The binder covered a mostly helical surface of a PaREP1 domain containing protein from Thermoproteus. Two stretches of the target contributed, each presenting aromatic and aliphatic side chains among glutamates and arginines.

Target sequence: MVCERWERLMQQAERQGNKGKALEFKEKLVECLVYQTRSLVAERRLDEAEALIKQGRDVAKKYGIEELSFHLDLAEREIKAIRERRAKATAQSS

Starting nanobody (VHH): QVQLQESGGGLVQPGGSLRLSCAASGLTSGVLLASWYRQAPGKERELVATTPYNSGLTQYADSVKGRFTISRDNAKNTVSLQMNSLKPEDTAVYYCNLLKKEGSGFRSYWGQGTQVTVSS

Here is the predicted structure of the unmutated complex.
Amino acid sequence: MVCERWERLMQQAERQGNKGKALEFKEKLVECLVYQTRSLVAERRLDEAEALIKQGRDVAKKYGIEELSFHLDLAEREIKAIRERRAKATAQSS
Amino acid sequence: QVQLQESGGGLVQPGGSLRLSCAASGLTSGVLLASWYRQAPGKERELVATTPYNSGLTQYADSVKGRFTISRDNAKNTVSLQMNSLKPEDTAVYYCNLLKKEGSGFRSYWGQGTQVTVSS
């Protein structure tokens, strides 16, 4: 799973009672998933981006991370807009 | 080095407006996302508004939708947040954030924050 290292580190810090480190690793997990998703969309690797969004939503639900869901919803809207633009261009050229 | 400086905060009455600005210096290519966050005393920092650099899309927290507008001015390297119909619950320190590609990885940049106070 992409960004899994940060998830494992966060869980380990939680088990050790280190709330400061757990928060730090949670923030890195979110940044990693957001960055990877944004990079795939920018590169127009849309199927890979959607697969990562699915994984990221599972992470957001598992840990209750609204910020992550927020970013993934936006990325999904972007993917839909790109595909709609492509479909419209194809229909007009036919 | 990229540095972010917020401005435009202050004290305003309920129903008033403020416009926050975030000036980016040292900025090069590779910015993926611009966002505004806020943090009220004793609360976790929350995402308020975000916009990808290369699309016209925006996303807002439900609590500010219809009242706040995020925008970018590429010529001035600024990100702005227009805040209308302000409420006491909007009182917080507001932070600008940029997510930028650097080398084979990424980096997140934060400003120091600007205080917004909506007095009842």
């Amino acid at each position: 799973m992409v960004c899994e290292r940060w998830e494992r580190l966060m869980q380990q810090a939680e088990r050790q009672g280190n709330k400061g480190k757990a928060l730090e690793f949670k923030e890195k997990l979110v940044e990693c998933l957001v960055y990877q998703t944004r990079s795939l969309v920018a590169e127009r690797r849309l199927d890979e981006a959607e697969a990562l969004i699915k994984q990221g939503r599972d992470v957001a639900k598992k840990y209750g991370i609204e910020e992550l869901s927020f970013h993934l919803d936006l990325a999904e809207r972007e993917i839909k807009a790109i595909r709609e633009r492509r479909a419209k261009a194809t229909a007009q050229s036919s | 080095q990229v540095q972010l400086q917020e401005s435009g905060g202050g004290l305003v009455q309920p129903g008033g407006s403020l416009r926050l600005s975030c000036a980016a210096s040292g900025l090069t290519s590779g910015v993926l996302l611009a966002s505004w966050y806020r943090q009220a005393p004793g609360k976790e920092r929350e995402l308020v508004a975000t916009t990808p650099y290369n699309s016209g899309l925006t996303q807002y927290a439900d609590s500010v939708k219809g009242r706040f507008t995020i925008s970018r001015d590429n010529a001035k390297n600024t990100v702005s947040l227009q805040m209308n119909s302000l409420k006491p619950e909007d009182t917080a320190v507001y932070y600008c954030n940029l997510l930028k590609k650097e080398g084979s990885g990424f980096r997140s940049y934060w400003g120091q924050g600007t205080q917004v106070t909506v007095s009842s």

The structures and binding effects described here, however plausible, were computed and not measured. Numbering runs sequentially along each chain and follows no antibody scheme.

At the start, the binder's CDR1 and CDR3 lay against target E31, C32, V34, Y35 and R38, while CDR2 mainly covered target F70, H71, L74, R77 and E78. Framework residues also reached target E27 and E67. This design served as the first lead.

## Round 1: P52L/L99I

Binder P52 in CDR2 rested against target R38, L74 and E78, and binder L99 in CDR3 against target V34 and Y35. The predicted effect of P52L/L99I was favorable for binding, and the variant became the current lead.

L52 kept the proline's partners, whereas I99 only grazed its own. Binder T50 gained contact with target L74, binder Q59 hydrogen-bonded to the target F70 backbone, and binder K101 left target Y35. Leucine may have seated CDR2 better, though neither replacement was tested alone.

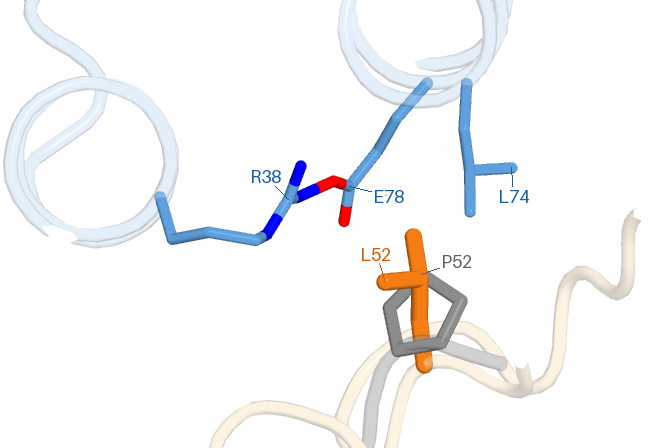
P52L beside target R38, L74 and E78, with the old side chain gray, the new one orange and target residues blue. Dashes in these pictures mark polar contacts in a single prediction; the text follows the consensus of the predictions, so the two can differ.

## Round 2: L52A/F106L

Binder L52 touched target R38, L74 and E78, and F106 in CDR3 lay on target E31, C32 and Y35. L52A/F106L yielded a binder predicted to grip the target far less firmly than the current lead, and it was dropped.

A52 reached only target E78, and L106 only target Y35. Hydrogen bonds from the binder's G105 backbone to target Y35 and from binder S108 to target E31 disappeared. Shrinking both side chains probably left the interface underfilled.

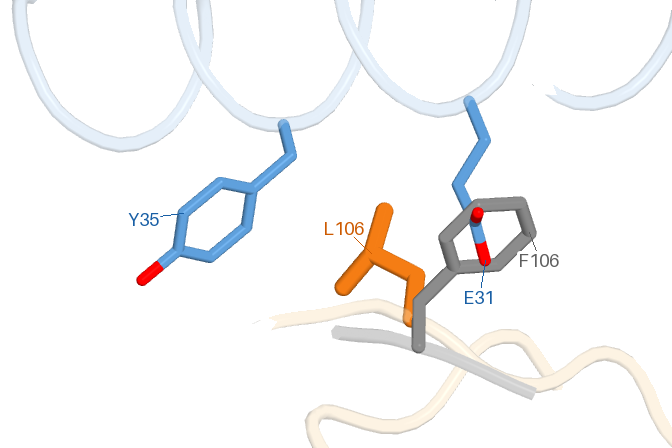
F106L with target E31 and Y35, the old binder superimposed on the new pose.

## Round 3: F106W

Binder F106, still against target E31, C32 and Y35, was replaced alone. The computed outcome of F106W was a gain in binding, making this the current lead.

Tryptophan preserved that packing and added a hydrogen bond to target E31. Its indole offers both a broad aromatic face and an NH donor, which likely suited a patch with a tyrosine beside a carboxylate.

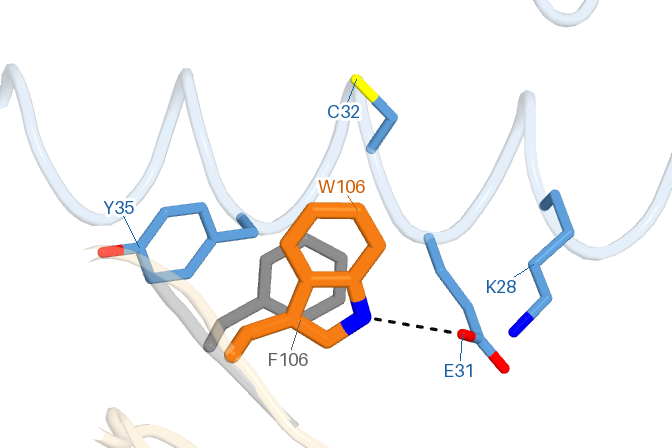
F106W among target K28, E31, C32 and Y35.

## Round 4: L33M/N54S

L33 in CDR1 leaned on target R38, and N54 in CDR2 hydrogen-bonded to target E78. Modelled with the target, the L33M/N54S variant was seemingly a weaker binder, so the current lead stood.

S54 kept the bond to E78, but M33 left R38 for target V34 and H71, and binder W106 lost its bond to target E31. The shift at position 33 seemed the likelier cause, although the pairing left that open.

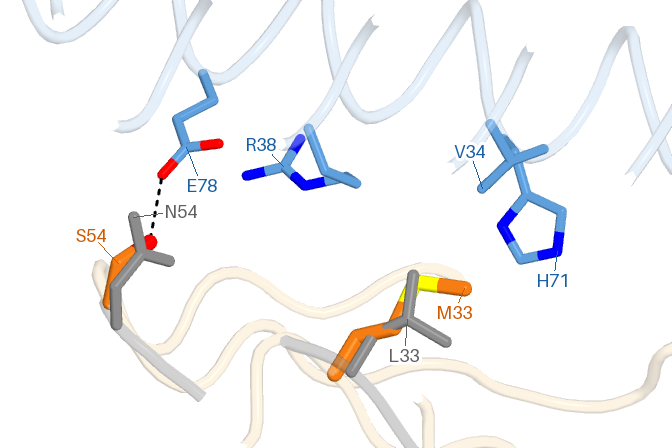
L33M/N54S with target V34, R38, H71 and E78.

## Round 5: T50W/W106H

T50 in CDR2 sat against target F70 and L74, while binder W106 covered target E31, C32 and Y35 and bonded to E31. With T50W/W106H, the complex was expected to form far less readily, and the pair was discarded.

The variant could not be placed reliably, so its contacts were unknown. Tryptophan may have crowded the threonine's space, and histidine may have offered too little surface at 106.

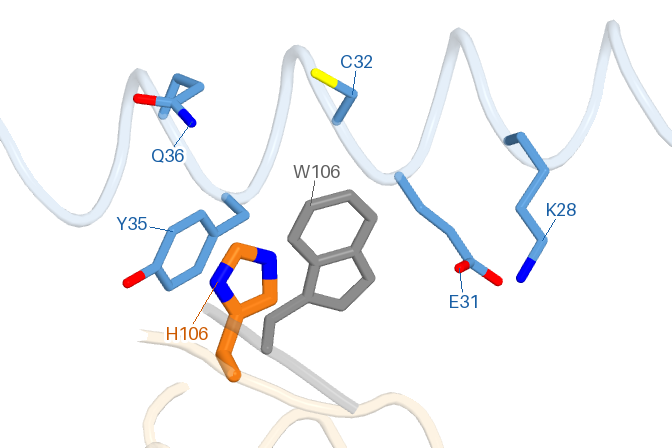
W106H overlaid on the earlier design's pose, near target K28, E31, C32, Y35 and Q36.

## Round 6: G105L

G105 in CDR3 hydrogen-bonded through its backbone to target Y35. Following G105L, the complex was predicted to be less stable, and glycine stayed.

L105 lost that bond and merely brushed Y35. The bonds from binder N54 to target E78 and binder W106 to target E31 also went. Glycine permits backbone angles that other residues disfavor, and the loop probably relied on that freedom.

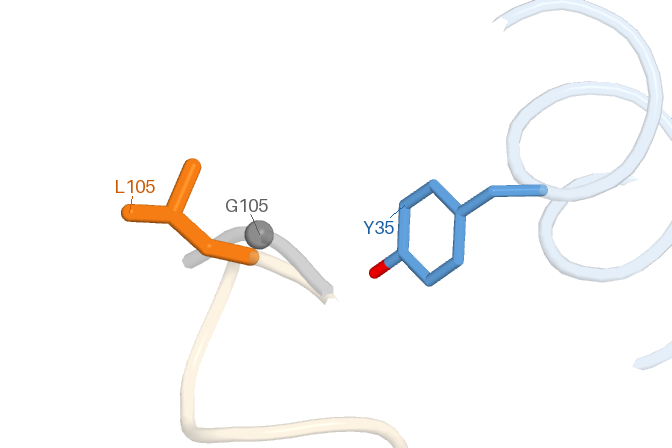
G105L next to target Y35.

## Round 7: S55R/T58L

In CDR2, S55 hydrogen-bonded to target E78, and the T58 backbone to target R77. The predicted effect of S55R/T58L was strongly unfavorable for binding, and neither replacement was kept.

No dependable binding arrangement emerged. Arginine might seem a natural partner for E78, but target R38 and R44 lay nearby and could have repelled it. A contribution from T58L could not be excluded.

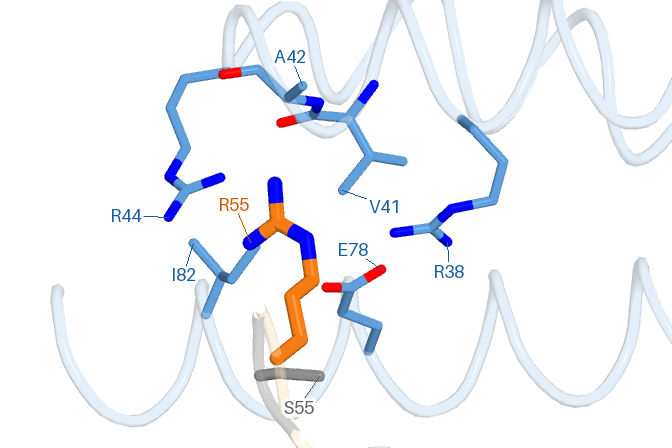
S55R overlaid on the earlier design's pose, with target R38, V41, A42, R44, E78 and I82.

## Round 8: L33F/S104A

Binder L33 contacted target R38, and S104 in CDR3 skimmed target Y35. L33F/S104A gave a binder expected to hold the target far less firmly than the current lead, which was retained.

A104 remained peripheral. F33, like methionine before it, moved from R38 to target V34 and H71. Binder N54 and S55 lost their bonds to target E78, as did binder Q59 to the target F70 backbone. A bulky ring at 33 may have disturbed the seating of CDR2.

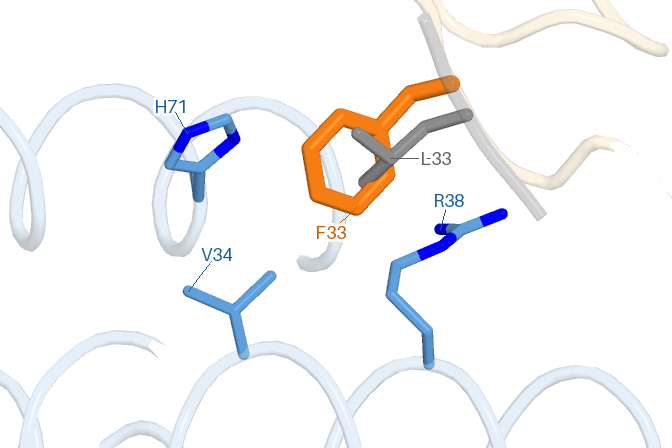
L33F with target V34, R38 and H71.

## Round 9: L32F/G105Y

Both original residues met target Y35, L32 of CDR1 through packing and G105 of CDR3 through a backbone hydrogen bond. The computed outcome of L32F/G105Y was a large loss of binding, and the variant was set aside.

F32 lay against target R38 instead, and Y105 scarcely reached Y35. Binder W106 lost its bond and packing with target E31, and binder N54 its bond to target E78. The resemblance to round 6 suggested that removing glycine again hurt, with the share of L32F unresolved.

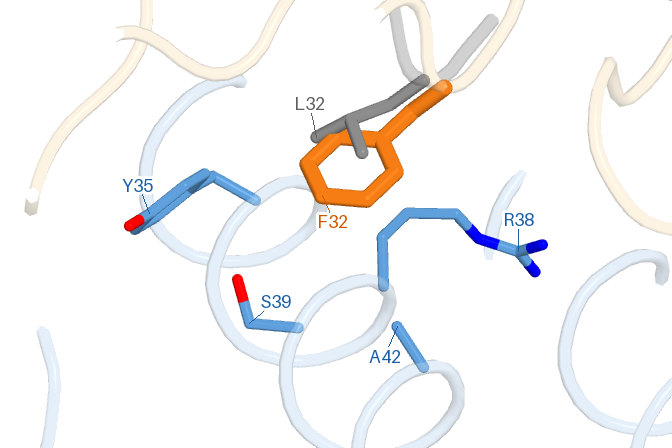
L32F beside target Y35, R38, S39 and A42.

## Round 10: N54G/L57Y

In CDR2, N54 bonded to target E78, and L57 lay across target L74, R77 and E78. The modelled N54G/L57Y variant appeared to be a much weaker binder and was not carried forward.

G54 made no lasting contact, and Y57 kept E78 but exchanged L74 and R77 for target A81. The tyrosine may have fitted poorly along this helix, or glycine may have loosened the loop.

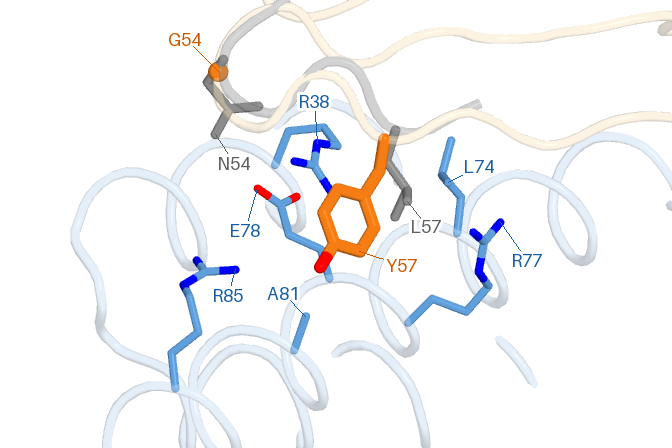
N54G/L57Y with target R38, L74, R77, E78, A81 and R85.

## Round 11: L33Q/I99L

Binder L33 rested on target R38, while binder I99 made only glancing contact with target V34. With L33Q/I99L, the complex was predicted to form more readily, and this became the current lead.

Q33 hydrogen-bonded to R38, and the restored L99 settled against target V34 and Y35. Binder T50 gained target H71, although binder N54 lost its bond to target E78. An amide oxygen plausibly suited the arginine, and leucine seemed to fit better than β-branched isoleucine, but their contributions were not separated.

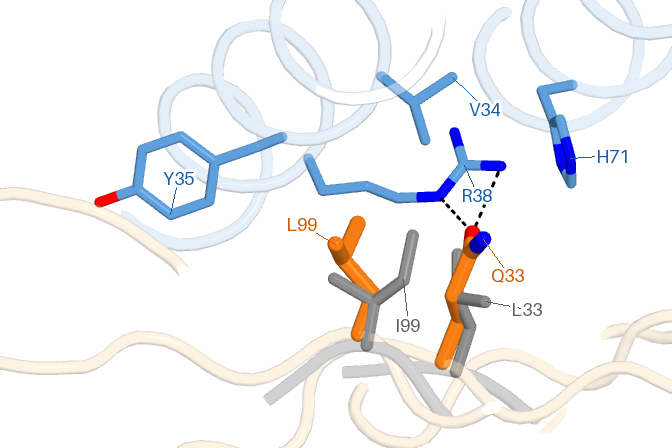
L33Q/I99L with target V34, Y35, R38 and H71.

## Round 12: N54H/S55D

Binder N54 now only grazed target A42, R44 and E78, while binder S55 touched and bonded to E78. Following N54H/S55D, the modelled complex was about equally stable, leaving the current lead in place.

H54 stayed marginal, and D55 put a negative charge beside E78 in place of the hydrogen bond. Binder T50 lost target H71, while framework R45 gained a salt bridge to target E67, which may have offset the costs.

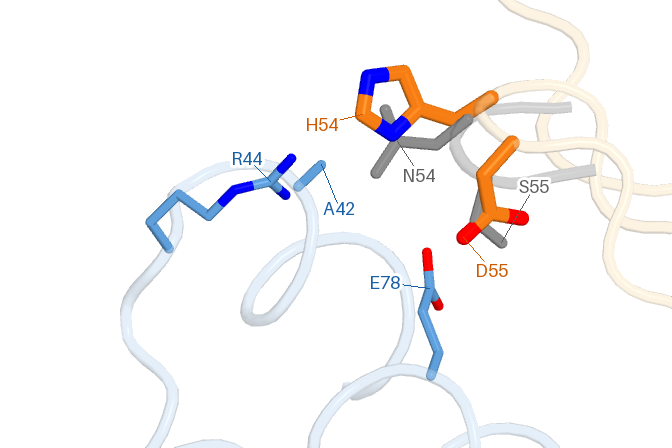
N54H/S55D near target A42, R44 and E78.

## Round 13: L57M/S104N

Binder L57 contacted target R77 and E78, and binder S104 lightly touched target Y35. The predicted effect of L57M/S104N was roughly neutral for binding, and the pair was not adopted.

M57 kept both partners and added target L74, while N104 remained at the edge. Binder S108 gained packing against target E31, and binder S55 lost it against E78. Flexible methionine apparently substituted adequately for leucine.

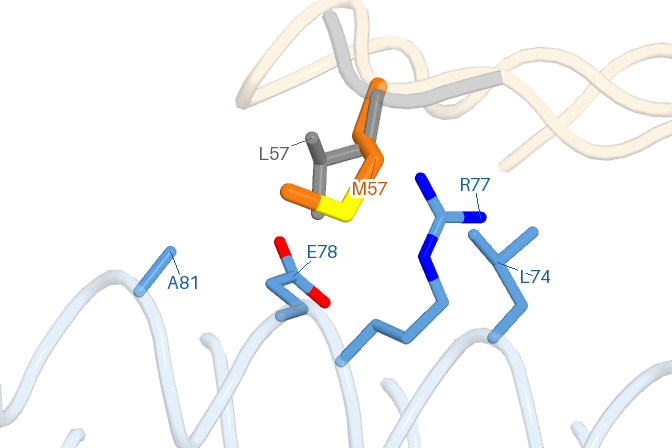
L57M along target L74, R77, E78 and A81.

## Round 14: S55H/S108L

Binder S55 touched and bonded to target E78, and S108 in CDR3 bonded to target E31. S55H/S108L yielded a binder predicted to grip about as firmly as the current lead, which stayed.

H55 lay against target E78 and I82 and hydrogen-bonded to target R85. L108 traded its bond to E31 for packing. The new contacts seemingly balanced those surrendered.

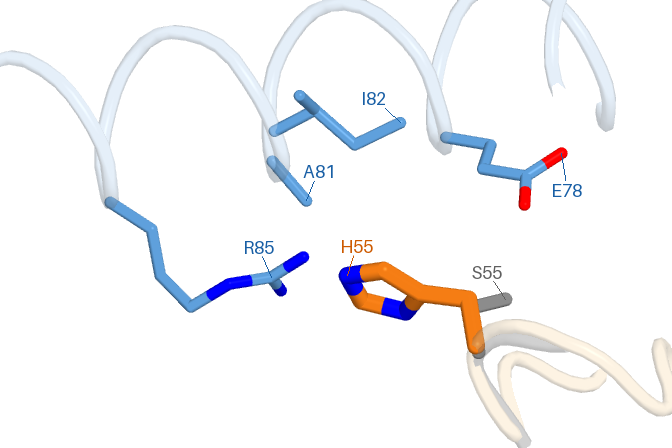
S55H with target E78, A81, I82 and R85.

## Round 15: S55K

Binder S55, the partner of target E78, was next replaced alone. The computed outcome of S55K was a large loss of binding, so serine remained.

As in round 7, the binder's placement was too uncertain to yield contacts. Since variants carrying aspartate or histidine were tolerated, losing serine's bond was an unlikely explanation. A long, positive side chain near target R44 and R85 was the more plausible problem.

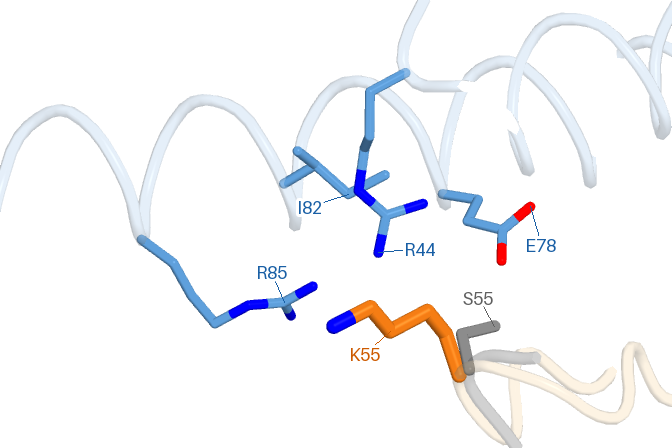
S55K overlaid on the earlier design's pose, with target R44, E78, I82 and R85.

## Round 16: L57H

Binder L57 lay against target R77 and E78. Modelled in the complex, the L57H variant seemed no different as a binder, and the current lead was kept.

H57 touched only E78. Hydrogen bonds from framework Y37 to target H71 and from binder Q59 to the target F70 backbone were lost. The contacts did not explain why the prediction held steady.

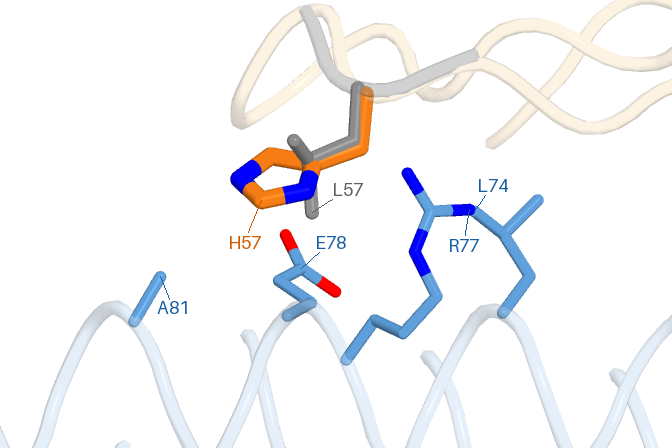
L57H beside target L74, R77, E78 and A81.

## The final design and what the target favored

The best design came from round 11 and was predicted to bind far better than the start. It carried L33Q/P52L/F106W, with position 99 back at leucine.

Final sequence: QVQLQESGGGLVQPGGSLRLSCAASGLTSGVLQASWYRQAPGKERELVATTLYNSGLTQYADSVKGRFTISRDNAKNTVSLQMNSLKPEDTAVYYCNLLKKEGSGWRSYWGQGTQVTVSS

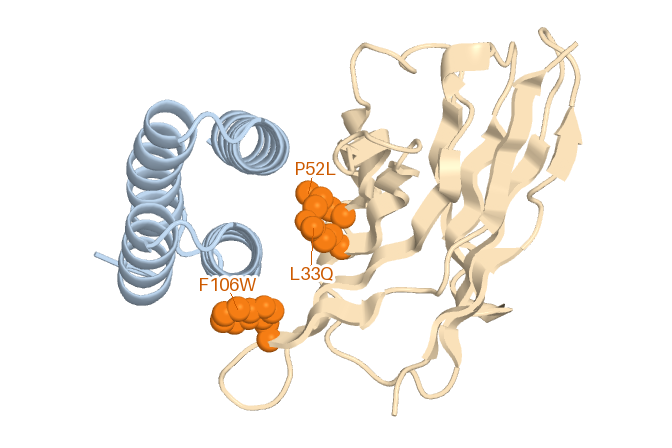
The whole final complex, with the target pale blue, the binder pale orange and the L33Q/P52L/F106W side chains as orange spheres.

Around target E31 and Y35, the predictions favored tryptophan at binder 106, the only improvement shown by a lone replacement, and glycine at 105, with binder L32 and L99 supplying nonpolar packing. At target R38, they favored designs combining a hydrogen-bonding glutamine at binder 33 with leucine at 52. Binder L47, T50, L57, T58 and Q59 covered the target helix from F70 to E78, where binder S55 added a hydrogen bond. Framework Y37 and R45 provided polar anchors to target E67 and E27, respectively.

Binder positions 54, 55, 57, 104 and 108 accepted some replacements without predicted gain. The predictions argued most directly against a long, positive side chain at 55 or a bulky one at 105. On the weaker evidence of paired replacements, they also disfavored methionine or phenylalanine at 33, smaller side chains at 52 and 106, and large aromatics at 32, 50 and 57.